User: This site poses a mixed chemical problem. It is mostly a helical surface, with greasy leucines, isoleucine and alanines set among glutamines, a glutamate, lysines and a tyrosine. A binder has to bury oil without stranding polar groups. The target is a Restriction endonuclease type IV Mrr domain-containing protein from Paenibacillus sp. FSL A5-0031, and the binder is a 66-residue minibinder.
Target sequence: MYDRAEKAALERIRLKKASGIEEIDVMNGLRFEELLQSLFVKLGYLVQRTPASGDQGLDLILKRDGIKIGVQAKRYQPDQNVGNSAVQEVISGRLYYDCDEGWVVTNCMFTDPAKALAKKADIKLIDRTQLIKLLAKDDIS
Starting binder, the first incumbent: QKVKELNLKNSKGKSVTAHVFRKDGKYLFAVFVFDPDDNPLKLSLPKADTEEGVEEILEEVKKLLN

The predicted pose of the binder on its target:
């Protein structure tokens, strides 16, 4: 009935709807951080919020299996791309909080320079497509 | 705590950013160099034990614009 391209498009629409990404697109940054905290707890991490007054480039600190991960959360308008500054912040925060890994998580895509910097510094990038998959996998309803 | 941020750009559009943090009696740096299109050219994470050492590293960082 459907060809492979049509099946892929329909699956993408289904994942987008199941993920709640459109609700994320309109929430404020604090709400996004709270949602990510909830997500990572469900994925098996111990999660700490960093203090707002002492923010050193990280919003969350995740821990699992002896690994400490610093996370910067960026919630932008979906037509915007996340640039180098976000990656710089997490590199600095990883250093300051002595984390083993650094991640940037966003509802958007990253610029090519941001991807290049993340690769140079071994920073994990979770873009809109990956976030949709994480949220859809975790949330069956 | 973050104690200083340096953002410099030369006339050709090359840029250098340095973040300086004080932690456990030491100074930690994150130094980034970008070309005019914001592609990363260099990442450096030096350390200093004293305020004098901080100023020495910052002077070296400024030279990266050349």
């Amino acid at each position: 009935m459907y060809d492979r391209a049509e099946k892929a498009a329909l699956e993408r629409i289904r994942l987008k709807k199941a993920s709640g990404i459109e609700e994320i697109d309109v929430m404020n940054g604090l709400r996004f951080e709270e949602l990510l905290q909830s997500l990572f707890v469900k994925l098996g991490y111990l999660v700490q919020r960093t203090p707002a007054s002492g923010d050193q480039g990280l919003d969350l600190i995740l821990k699992r299996d002896g690994i400490k991960i610093g996370v910067q959360a960026k919630r932008y308008q979906p037509d915007q791309n996340v640039g180098n500054s976000a990656v710089q912040e997490v590199i600095s925060g990883r250093l300051y909080y002595d984390c083993d890994e650094g991640w940037v998580v966003t509802n958007c895509m990253f610029t090519d320079p941001a991807k290049a910097l993340a690769k140079k510094a071994d920073i994990k990038l979770i873009d809109r497509t990956q976030l949709i998959k994480l949220l859809a996998k975790d949330d069956i309803s | 705590q973050k104690v200083k941020e340096l953002n410099l750009k030369n006339s050709k559009g090359k840029s250098v950013t340095a973040h300086v943090f004080r932690k456990d009696g030491k100074y930690l740096f994150a130094v980034f160099v970008f070309d005019p299109d914001d592609n990363p050219l260099k990442l450096s994470l030096p350390k200093a034990d004293t305020e004098e050492g901080v100023e020495e590293i910052l002077e070296e960082v400024k030279k990266l614009l050349n």
How does it hold on?

Expert: One caution first: the structures are computed, and every binding verdict here comes from calculated interface scores, not from experiment. In the model, strand 1 runs its backbone along the target, with Gln1 hydrogen-bonded to Tyr96 and Lys2 to Gln56. On strand 2, His19 hydrogen-bonds to Ser92, while Phe21 and Lys23 lie against Tyr96. Strand 3 supplies the grease: Leu28 on Leu95, Phe32 on Ile91 and Leu117, Phe34 on Leu117. The loop residues Asp38 and Pro40, then Leu43, cover Pro113 to Ala121.

User: If the binder carried Q1T/R22Q/K23Y/L45Q, would its binding to the target get stronger?

Expert: No, the prediction is that it would weaken greatly, so the incumbent stays. Before the change, the side chain of Lys23 hydrogen-bonds to the backbone of Tyr96 and packs on its ring, and Gln1 adds a backbone bond to the same residue. Arg22 and Leu45 only graze the target. With the four substitutions, the model no longer places the binder reliably, so no new contacts can be read. Losing lysine's positive charge at 23 may contribute, but the four changes can't be separated.

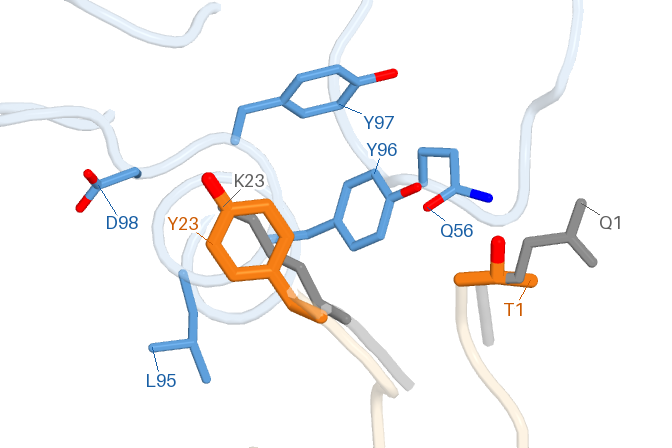
Close-up of K23Y and Q1T near the target's Gln56, Leu95 and Tyr96, with old side chains gray, new ones orange and target residues blue. Dashes in these pictures mark polar contacts in a single prediction; the text follows the consensus of the predictions, so the two can differ.

User: Were it to carry T17S/F21L/F29M/P40R instead, how would it fare relative to the incumbent?

Expert: Likely far worse, by the prediction, and the incumbent stays. Leu21 gives up Gln56 but reaches Leu95, while keeping Ser92 and Tyr96. Ser17 and Met29 touch as lightly as their predecessors. The losses are on the other side: Arg40 has no lasting contact where Pro40 covered Ala116, Leu117 and Lys120, and Phe34 lets go of Asn84, Gln88 and Leu117. A new salt bridge from Lys2 to Glu89 doesn't make up for that. A bulky charged arginine probably suits the greasy part of this patch poorly, though the blame can't be pinned on it alone.

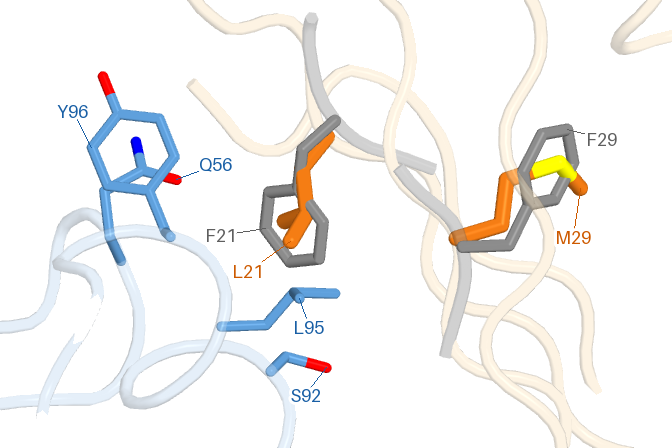
Close-up of F21L and F29M beside the target's Gln56, Ser92, Leu95 and Tyr96.

User: Does the Q1M/T17V/D37N design bind the target less or more avidly than the incumbent?

Expert: More avidly, as predicted, so it becomes the new incumbent. Yet the contacts hardly move. Met1 keeps the backbone hydrogen bond to Tyr96, Val17 on strand 2 still brushes Gln88, and Asn37 in the loop still brushes Pro113. The contacts don't explain the gain, and nothing shows which of the three substitutions matters.

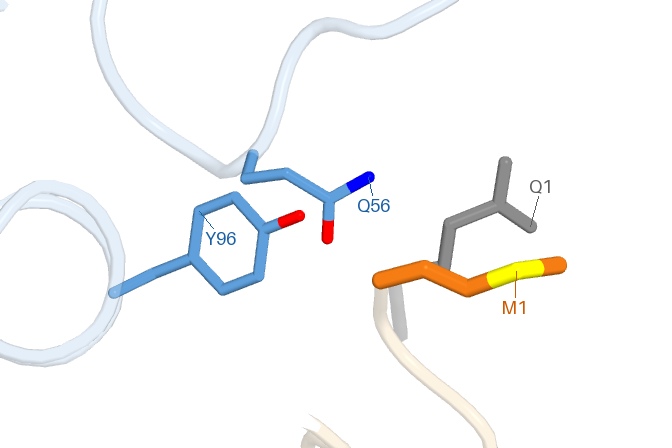
Close-up of Q1M by the target's Gln56 and Tyr96.

User: Starting from that one, would M1H/A30N/L45F make binding stronger?

Expert: No, it is predicted to weaken, and the incumbent stays. That happens despite visible gains: Asn30 adds a hydrogen bond to Ser92, Phe45 packs on Ile91, and Leu43 reaches Leu117 and Lys120. The cost is at the start of strand 1, where His1 loses the backbone bond to Tyr96 and sits loosely near the target's Asp55. That lost bond may outweigh the gains, but the three substitutions came together.

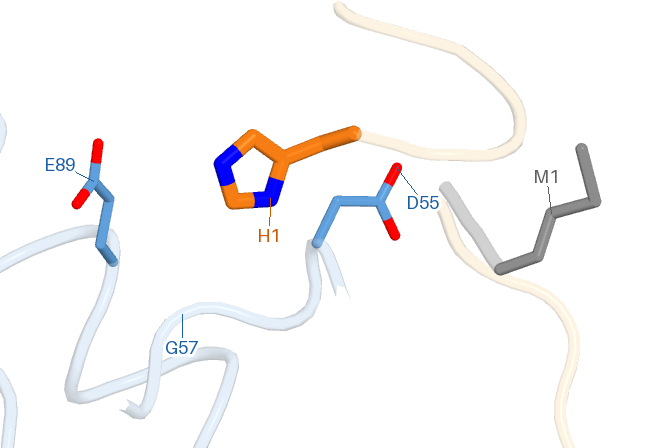
Close-up of M1H near the target's Asp55, Gly57 and Glu89, with the old binder laid onto the new pose.

User: How would K2D/F32M/P40D fare against the target, relative to the incumbent?

Expert: Likely far worse, on the prediction; the incumbent stays. Three anchors change at once: Lys2 with its backbone bond to Gln56, Phe32 on Gln88, Ile91 and Leu117, and Pro40 on Ala116, Leu117 and Lys120. The model gives no dependable placement for the result. One likely problem is charge, since position 2 can lie close to the target's Glu89 and an aspartate there would tend to repel it.

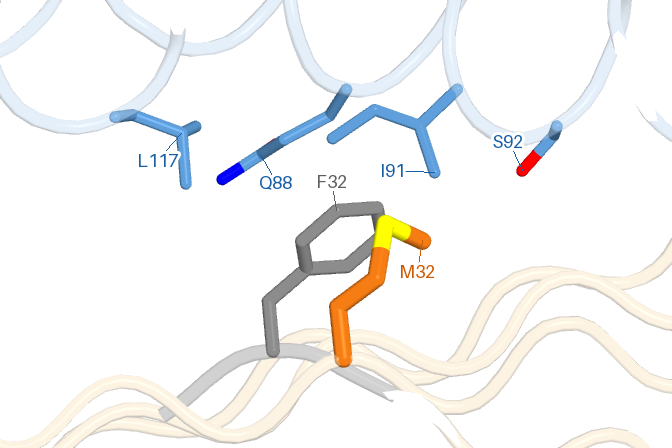
Close-up of F32M facing the target's Gln88, Ile91, Ser92 and Leu117.

User: And F21N/R22I/A30T/F32Y: less or more avid than the incumbent?

Expert: Much less avid, by prediction, so nothing is carried forward. Phe21 was packing on Ser92 and Tyr96, Ala30 on Ser92, and Phe32 on Gln88, Ile91 and Leu117; Arg22 was only near Tyr96. The docked arrangement becomes too uncertain to say what replaces them. Polar asparagine is probably a poor stand-in for a greasy side chain at 21, though any of the four could be responsible.

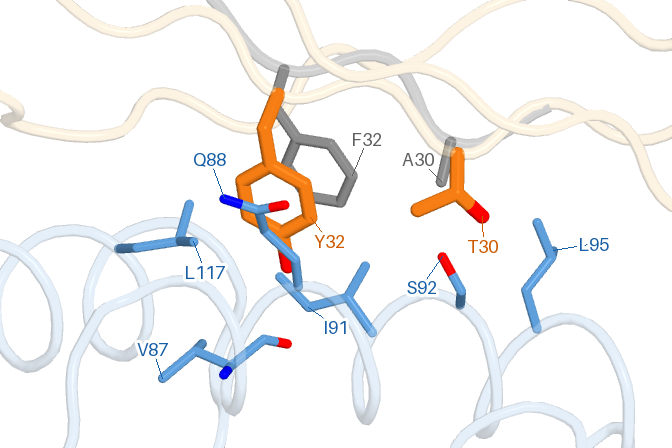
Close-up of F32Y and A30T, laid onto the earlier design's pose, near the target's Gln88, Ile91, Ser92 and Leu117.

User: Would V17I/K23V/F32Y/P40Q strengthen binding?

Expert: No, the computed result is a large weakening, and the incumbent stays. Again the model can't settle where the binder sits. What is put at risk is clear: Lys23's side-chain bond to the backbone of Tyr96, Phe32's packing on Ile91 and Leu117, and Pro40's cover over Ala116 and Leu117. Val17 had little to lose. Valine at 23 has no polar group to remake lysine's hydrogen bond, which may be part of the cost.

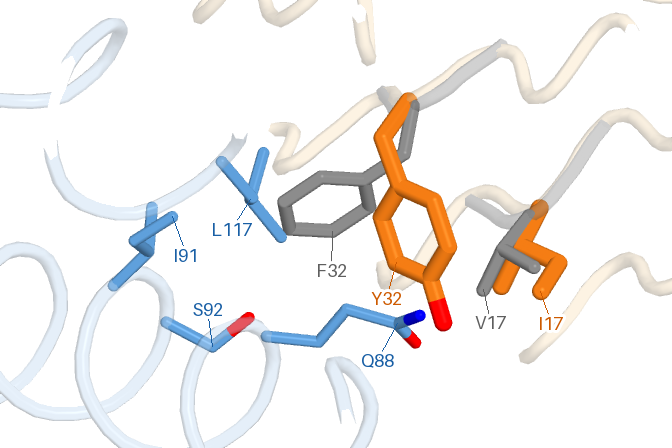
Close-up of F32Y and V17I, laid onto the earlier design's pose, with the target's Gln88, Ile91, Ser92 and Leu117.

User: Suppose it carries K2M/F29M/F32M. How does that compare with the incumbent?

Expert: Likely worse, according to the prediction, and the incumbent stays. This time the pose is readable. Met2 keeps the bond to Gln56, as it can, because that bond comes from the backbone. Met29 still only skims Leu95. Met32 holds Gln88 but loses Ile91 and Leu117, while His19 gains packing on Ser92. The lost greasy contact at 32 is a plausible cause, but losing lysine's charge at 2 can't be ruled out.

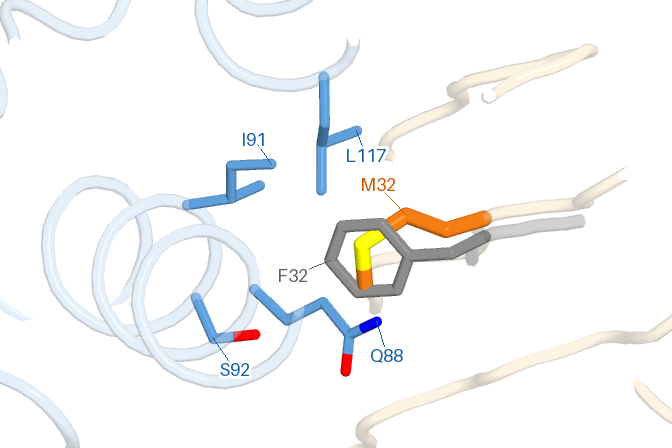
Close-up of F32M against the target's Gln88, Ile91, Ser92 and Leu117.

User: Is N7D alone less or more avid?

Expert: Equally avid, as far as the prediction can tell, so the incumbent stays. Residue 7 is on strand 1 but has no lasting contact with the target as asparagine or as aspartate. An added negative charge there is probably too remote to matter.

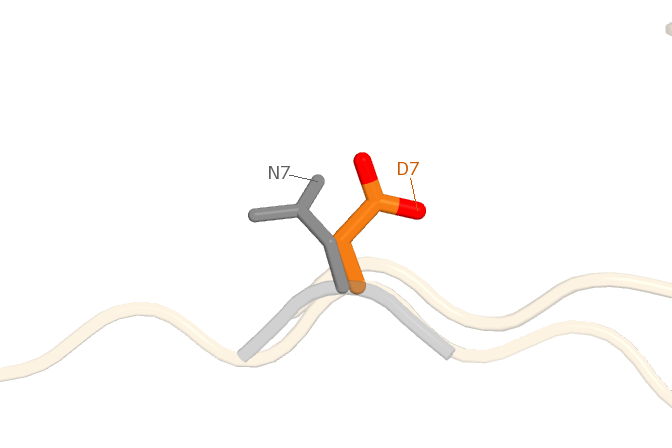
Close-up of N7D, with no target residue close enough to be drawn.

User: If the incumbent carried only F34Y, would it bind more strongly?

Expert: Yes, it is predicted to get stronger, and it becomes the incumbent. Phe34, on strand 3, packs on Asn84, Gln88 and Leu117. Tyr34 still packs on Asn84 and Leu117, and now hydrogen-bonds to Gln88. Tyrosine keeps the aromatic ring and adds a hydroxyl, which likely suits a spot where grease and a polar glutamine sit together. As the only substitution, it earns the credit.

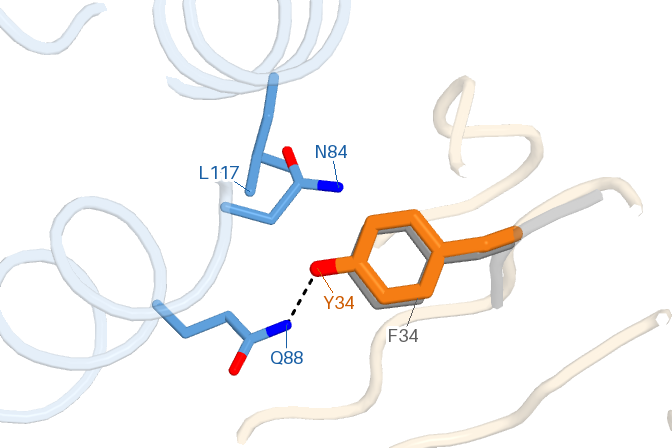
Close-up of F34Y with the target's Asn84, Gln88 and Leu117.

User: How would S15K/Y34F/L43F/P46A fare from here?

Expert: Likely worse than the incumbent, in the model's view, so Tyr34 stays. Phe34 goes back to plain packing and loses the hydrogen bond to Gln88. Phe43 actually spreads further than Leu43, touching Ile91 and Lys120 as well as Ala121, and Ala30 gains Ser92. Positions 15 and 46 have no lasting contact either way. The missing hydroxyl at 34 probably accounts for some of the drop, in keeping with the single substitution before it, but the other three aren't cleared.

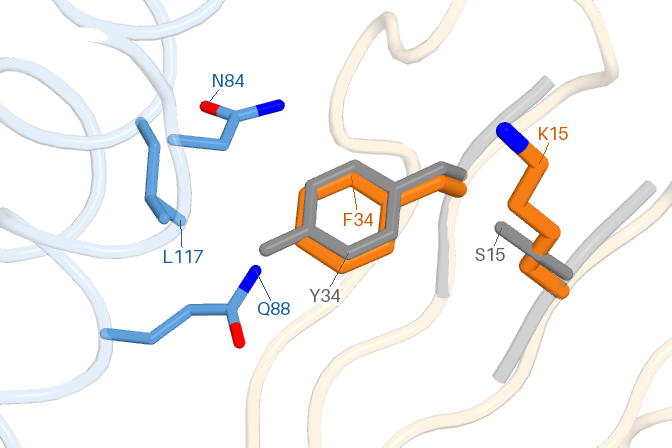
Close-up of Y34F and S15K near the target's Asn84, Gln88 and Leu117.

User: Is K2I/P40D/K42E less or more avid than the incumbent?

Expert: Far less avid, by prediction; the incumbent stays. Lys2 was bonding to Gln56 through its backbone and Pro40 was packed on Ala116, Leu117 and Lys120, while Lys42 had no steady partner. The model then loses any trustworthy pose. Aspartate's charge probably fits poorly against Ala116 and Leu117, but this trio doesn't isolate it.

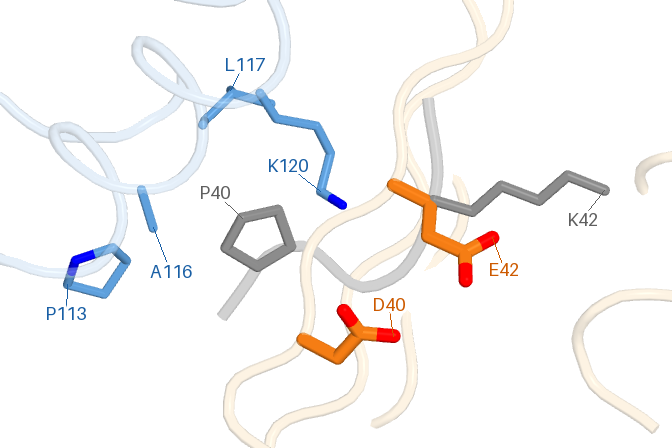
Close-up of P40D and K42E, laid onto the earlier design's pose, by the target's Pro113, Ala116, Leu117 and Lys120.

User: Would S11K/F21L/L45F/K47T make it stronger?

Expert: Yes, stronger by prediction, and this is the new incumbent. Leu21 trades Gln56 for Leu95 while keeping Ser92 and Tyr96. Phe45, in a loop, turns Leu45's glancing touch into packing on Ile91. His19 also packs on Ser92, and Leu43 reaches Leu117. Lys11 and Thr47 stay clear of the target. Extra greasy contact is the likely reason, shared between 21 and 45. F21L also appeared in a design that fared far worse, so its company matters.

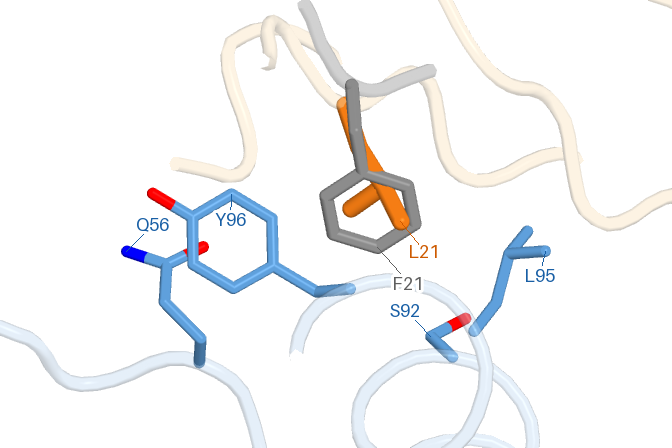
Close-up of F21L among the target's Gln56, Ser92, Leu95 and Tyr96.

User: Relative to that, how would E5D/L28I/P40A do?

Expert: Likely far worse, the prediction says, and the incumbent stays. Asp5 moves out of reach of Glu89, which ought to ease a like-charge clash. But Ile28 merely skims Leu95, Ala40 loses the target altogether, and Tyr34 drops both Asn84 and its bond to Gln88. New contacts from Lys23, Leu41 and Phe45 don't compensate. Alanine is smaller than proline and may simply cover less, though L28I could share the blame.

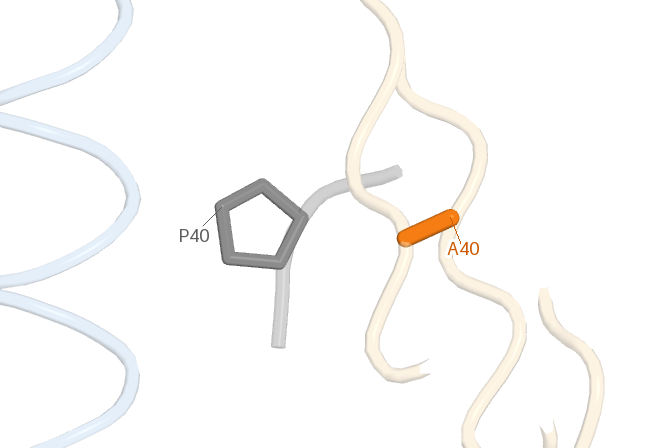
Close-up of P40A, with the old binder laid onto the new pose and no target residue close enough to be drawn.

User: M1N/F32L/P40M: less or more avid?

Expert: Much less avid, by prediction, so the incumbent stays. Asn1 swaps the backbone bond to Tyr96 for a hydrogen bond to Gln56. Leu32 leaves Gln88 and Ile91 for Leu117, and Met40 makes no steady contact. Tyr34 loses all its partners, while Leu41 picks up Leu117 and Lys120. Methionine is greasy too, so greasiness alone is probably not enough at 40; still, three substitutions share this result.

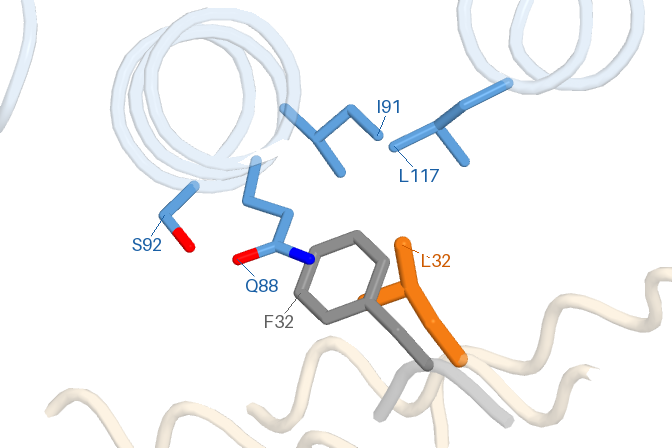
Close-up of F32L with the target's Gln88, Ile91, Ser92 and Leu117.

User: Would H19N alone strengthen binding?

Expert: No, it is predicted to stay about the same, and the incumbent is kept. His19, on strand 2, packs on Gln88 and Ser92 and hydrogen-bonds to Ser92. Asn19 loses the packing but keeps the bond. That polar link is likely the part worth having here.

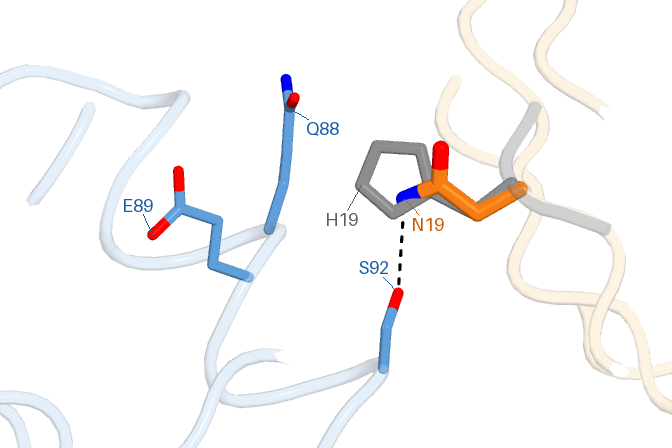
Close-up of H19N near the target's Gln88, Glu89 and Ser92.

User: How would M1Y/F32L/N37W fare?

Expert: Likely far worse than the incumbent, which is therefore kept; this too is a prediction. Tyr1 preserves the backbone bond to Tyr96, and Trp37, for all its size, still only brushes Pro113. Leu32 holds Gln88 and gains Leu117 but loses Ile91, and Leu43 lets go of Leu117. Leucine lacks phenylalanine's broad ring, which may hurt at 32, yet these modest shifts don't fully explain so large a drop.

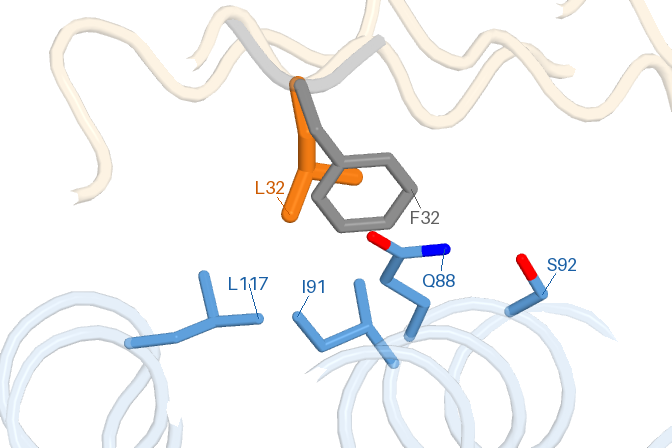
Close-up of F32L facing the target's Gln88, Ile91, Ser92 and Leu117.

User: Is D38T less or more avid?

Expert: Less avid, by prediction, and the incumbent stays. Asp38 sits in the loop after strand 3, with a backbone bond to Asn84 and packing on Pro113. Thr38 has neither. Pro40 also loses Ala116 and Leu117, and Tyr34 loses Leu117, while Leu41 gains Leu117. Threonine has a backbone too, so the lost bond suggests that the loop settles differently.

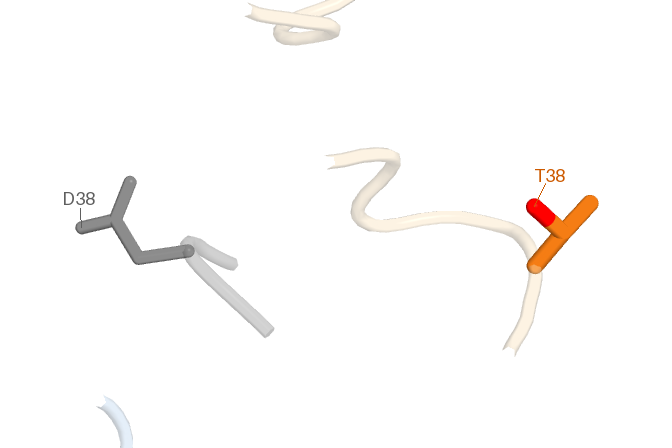
Close-up of D38T, with the old binder laid onto the new pose and no target residue close enough to be drawn.

User: And K42M alone, would it bind more strongly?

Expert: No, the prediction is about the same, so the incumbent stays. Lys42, on strand 4, barely meets the target's Lys120, and Met42 has no steady contact. Two like charges near each other were probably contributing little.

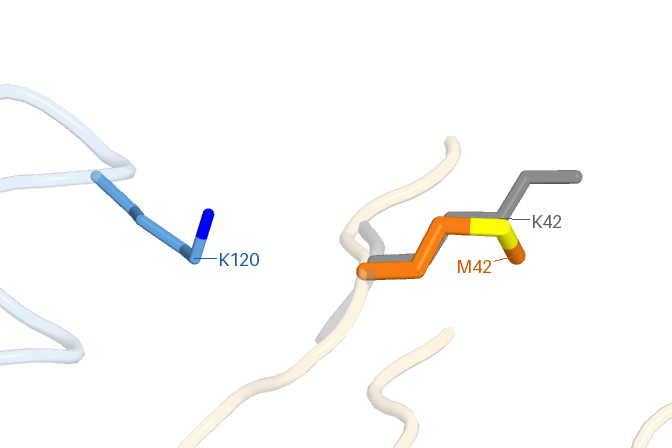
Close-up of K42M beside the target's Lys120.

User: So which design ends up best, and what does this target want?

Expert: The best is the incumbent that gained S11K/F21L/L45F/K47T, on top of Q1M/T17V/D37N and F34Y. It is predicted to bind far better than the starting design, though whether it really binds is unknown.
Final binder sequence: MKVKELNLKNKKGKSVVAHVLRKDGKYLFAVFVYDPNDNPLKLSFPTADTEEGVEEILEEVKKLLN

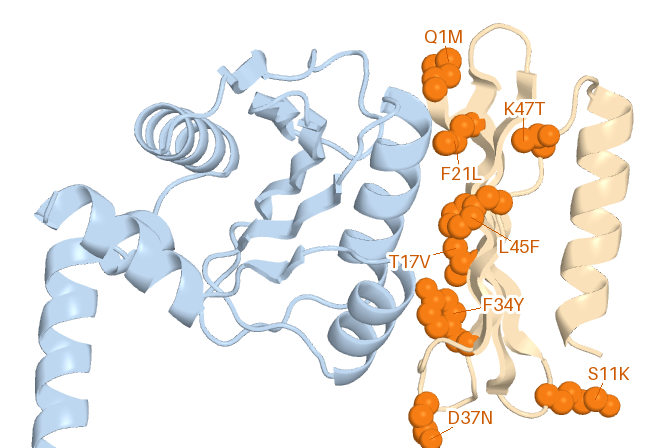
The whole final complex, with the target pale blue, the binder pale orange, and side chains that differ from the start as orange spheres.

User: What should I carry over to a new binder?

Expert: The clearest lesson is at 34, where the predictions favor an aromatic ring with a hydroxyl, able to pack on Leu117 and hydrogen-bond to Gln88. Asp38 also stands on a single substitution: threonine there costs predicted binding and disturbs the loop.

Other advice is less certain because the substitutions came in groups. At 32, the predictions favor keeping phenylalanine against Gln88 and Ile91; every design with tyrosine, methionine or leucine there fares worse. At 40, they favor proline over Ala116, Leu117 and Lys120, as arginine, aspartate, glutamine, alanine and methionine all appear in designs that fall far. Lysine looks preferable at 23, for Tyr96, and at 2, near Glu89, where an acid is best avoided. Greasy side chains at 21 and 45, leucine and phenylalanine in the best design, seem to suit Leu95 and Ile91. At the start of strand 1, keep the backbone bond to Tyr96, though keeping it does not guarantee a good result.

There is freedom too: N7D, H19N and K42M each leave predicted binding about the same. At 19, a side chain that can still hydrogen-bond to Ser92 is the safer choice. Overall, the predictions favor a greasy, partly aromatic face with a few well-placed polar groups, and disfavor charge or lost cover where the binder meets Ala116 and Leu117.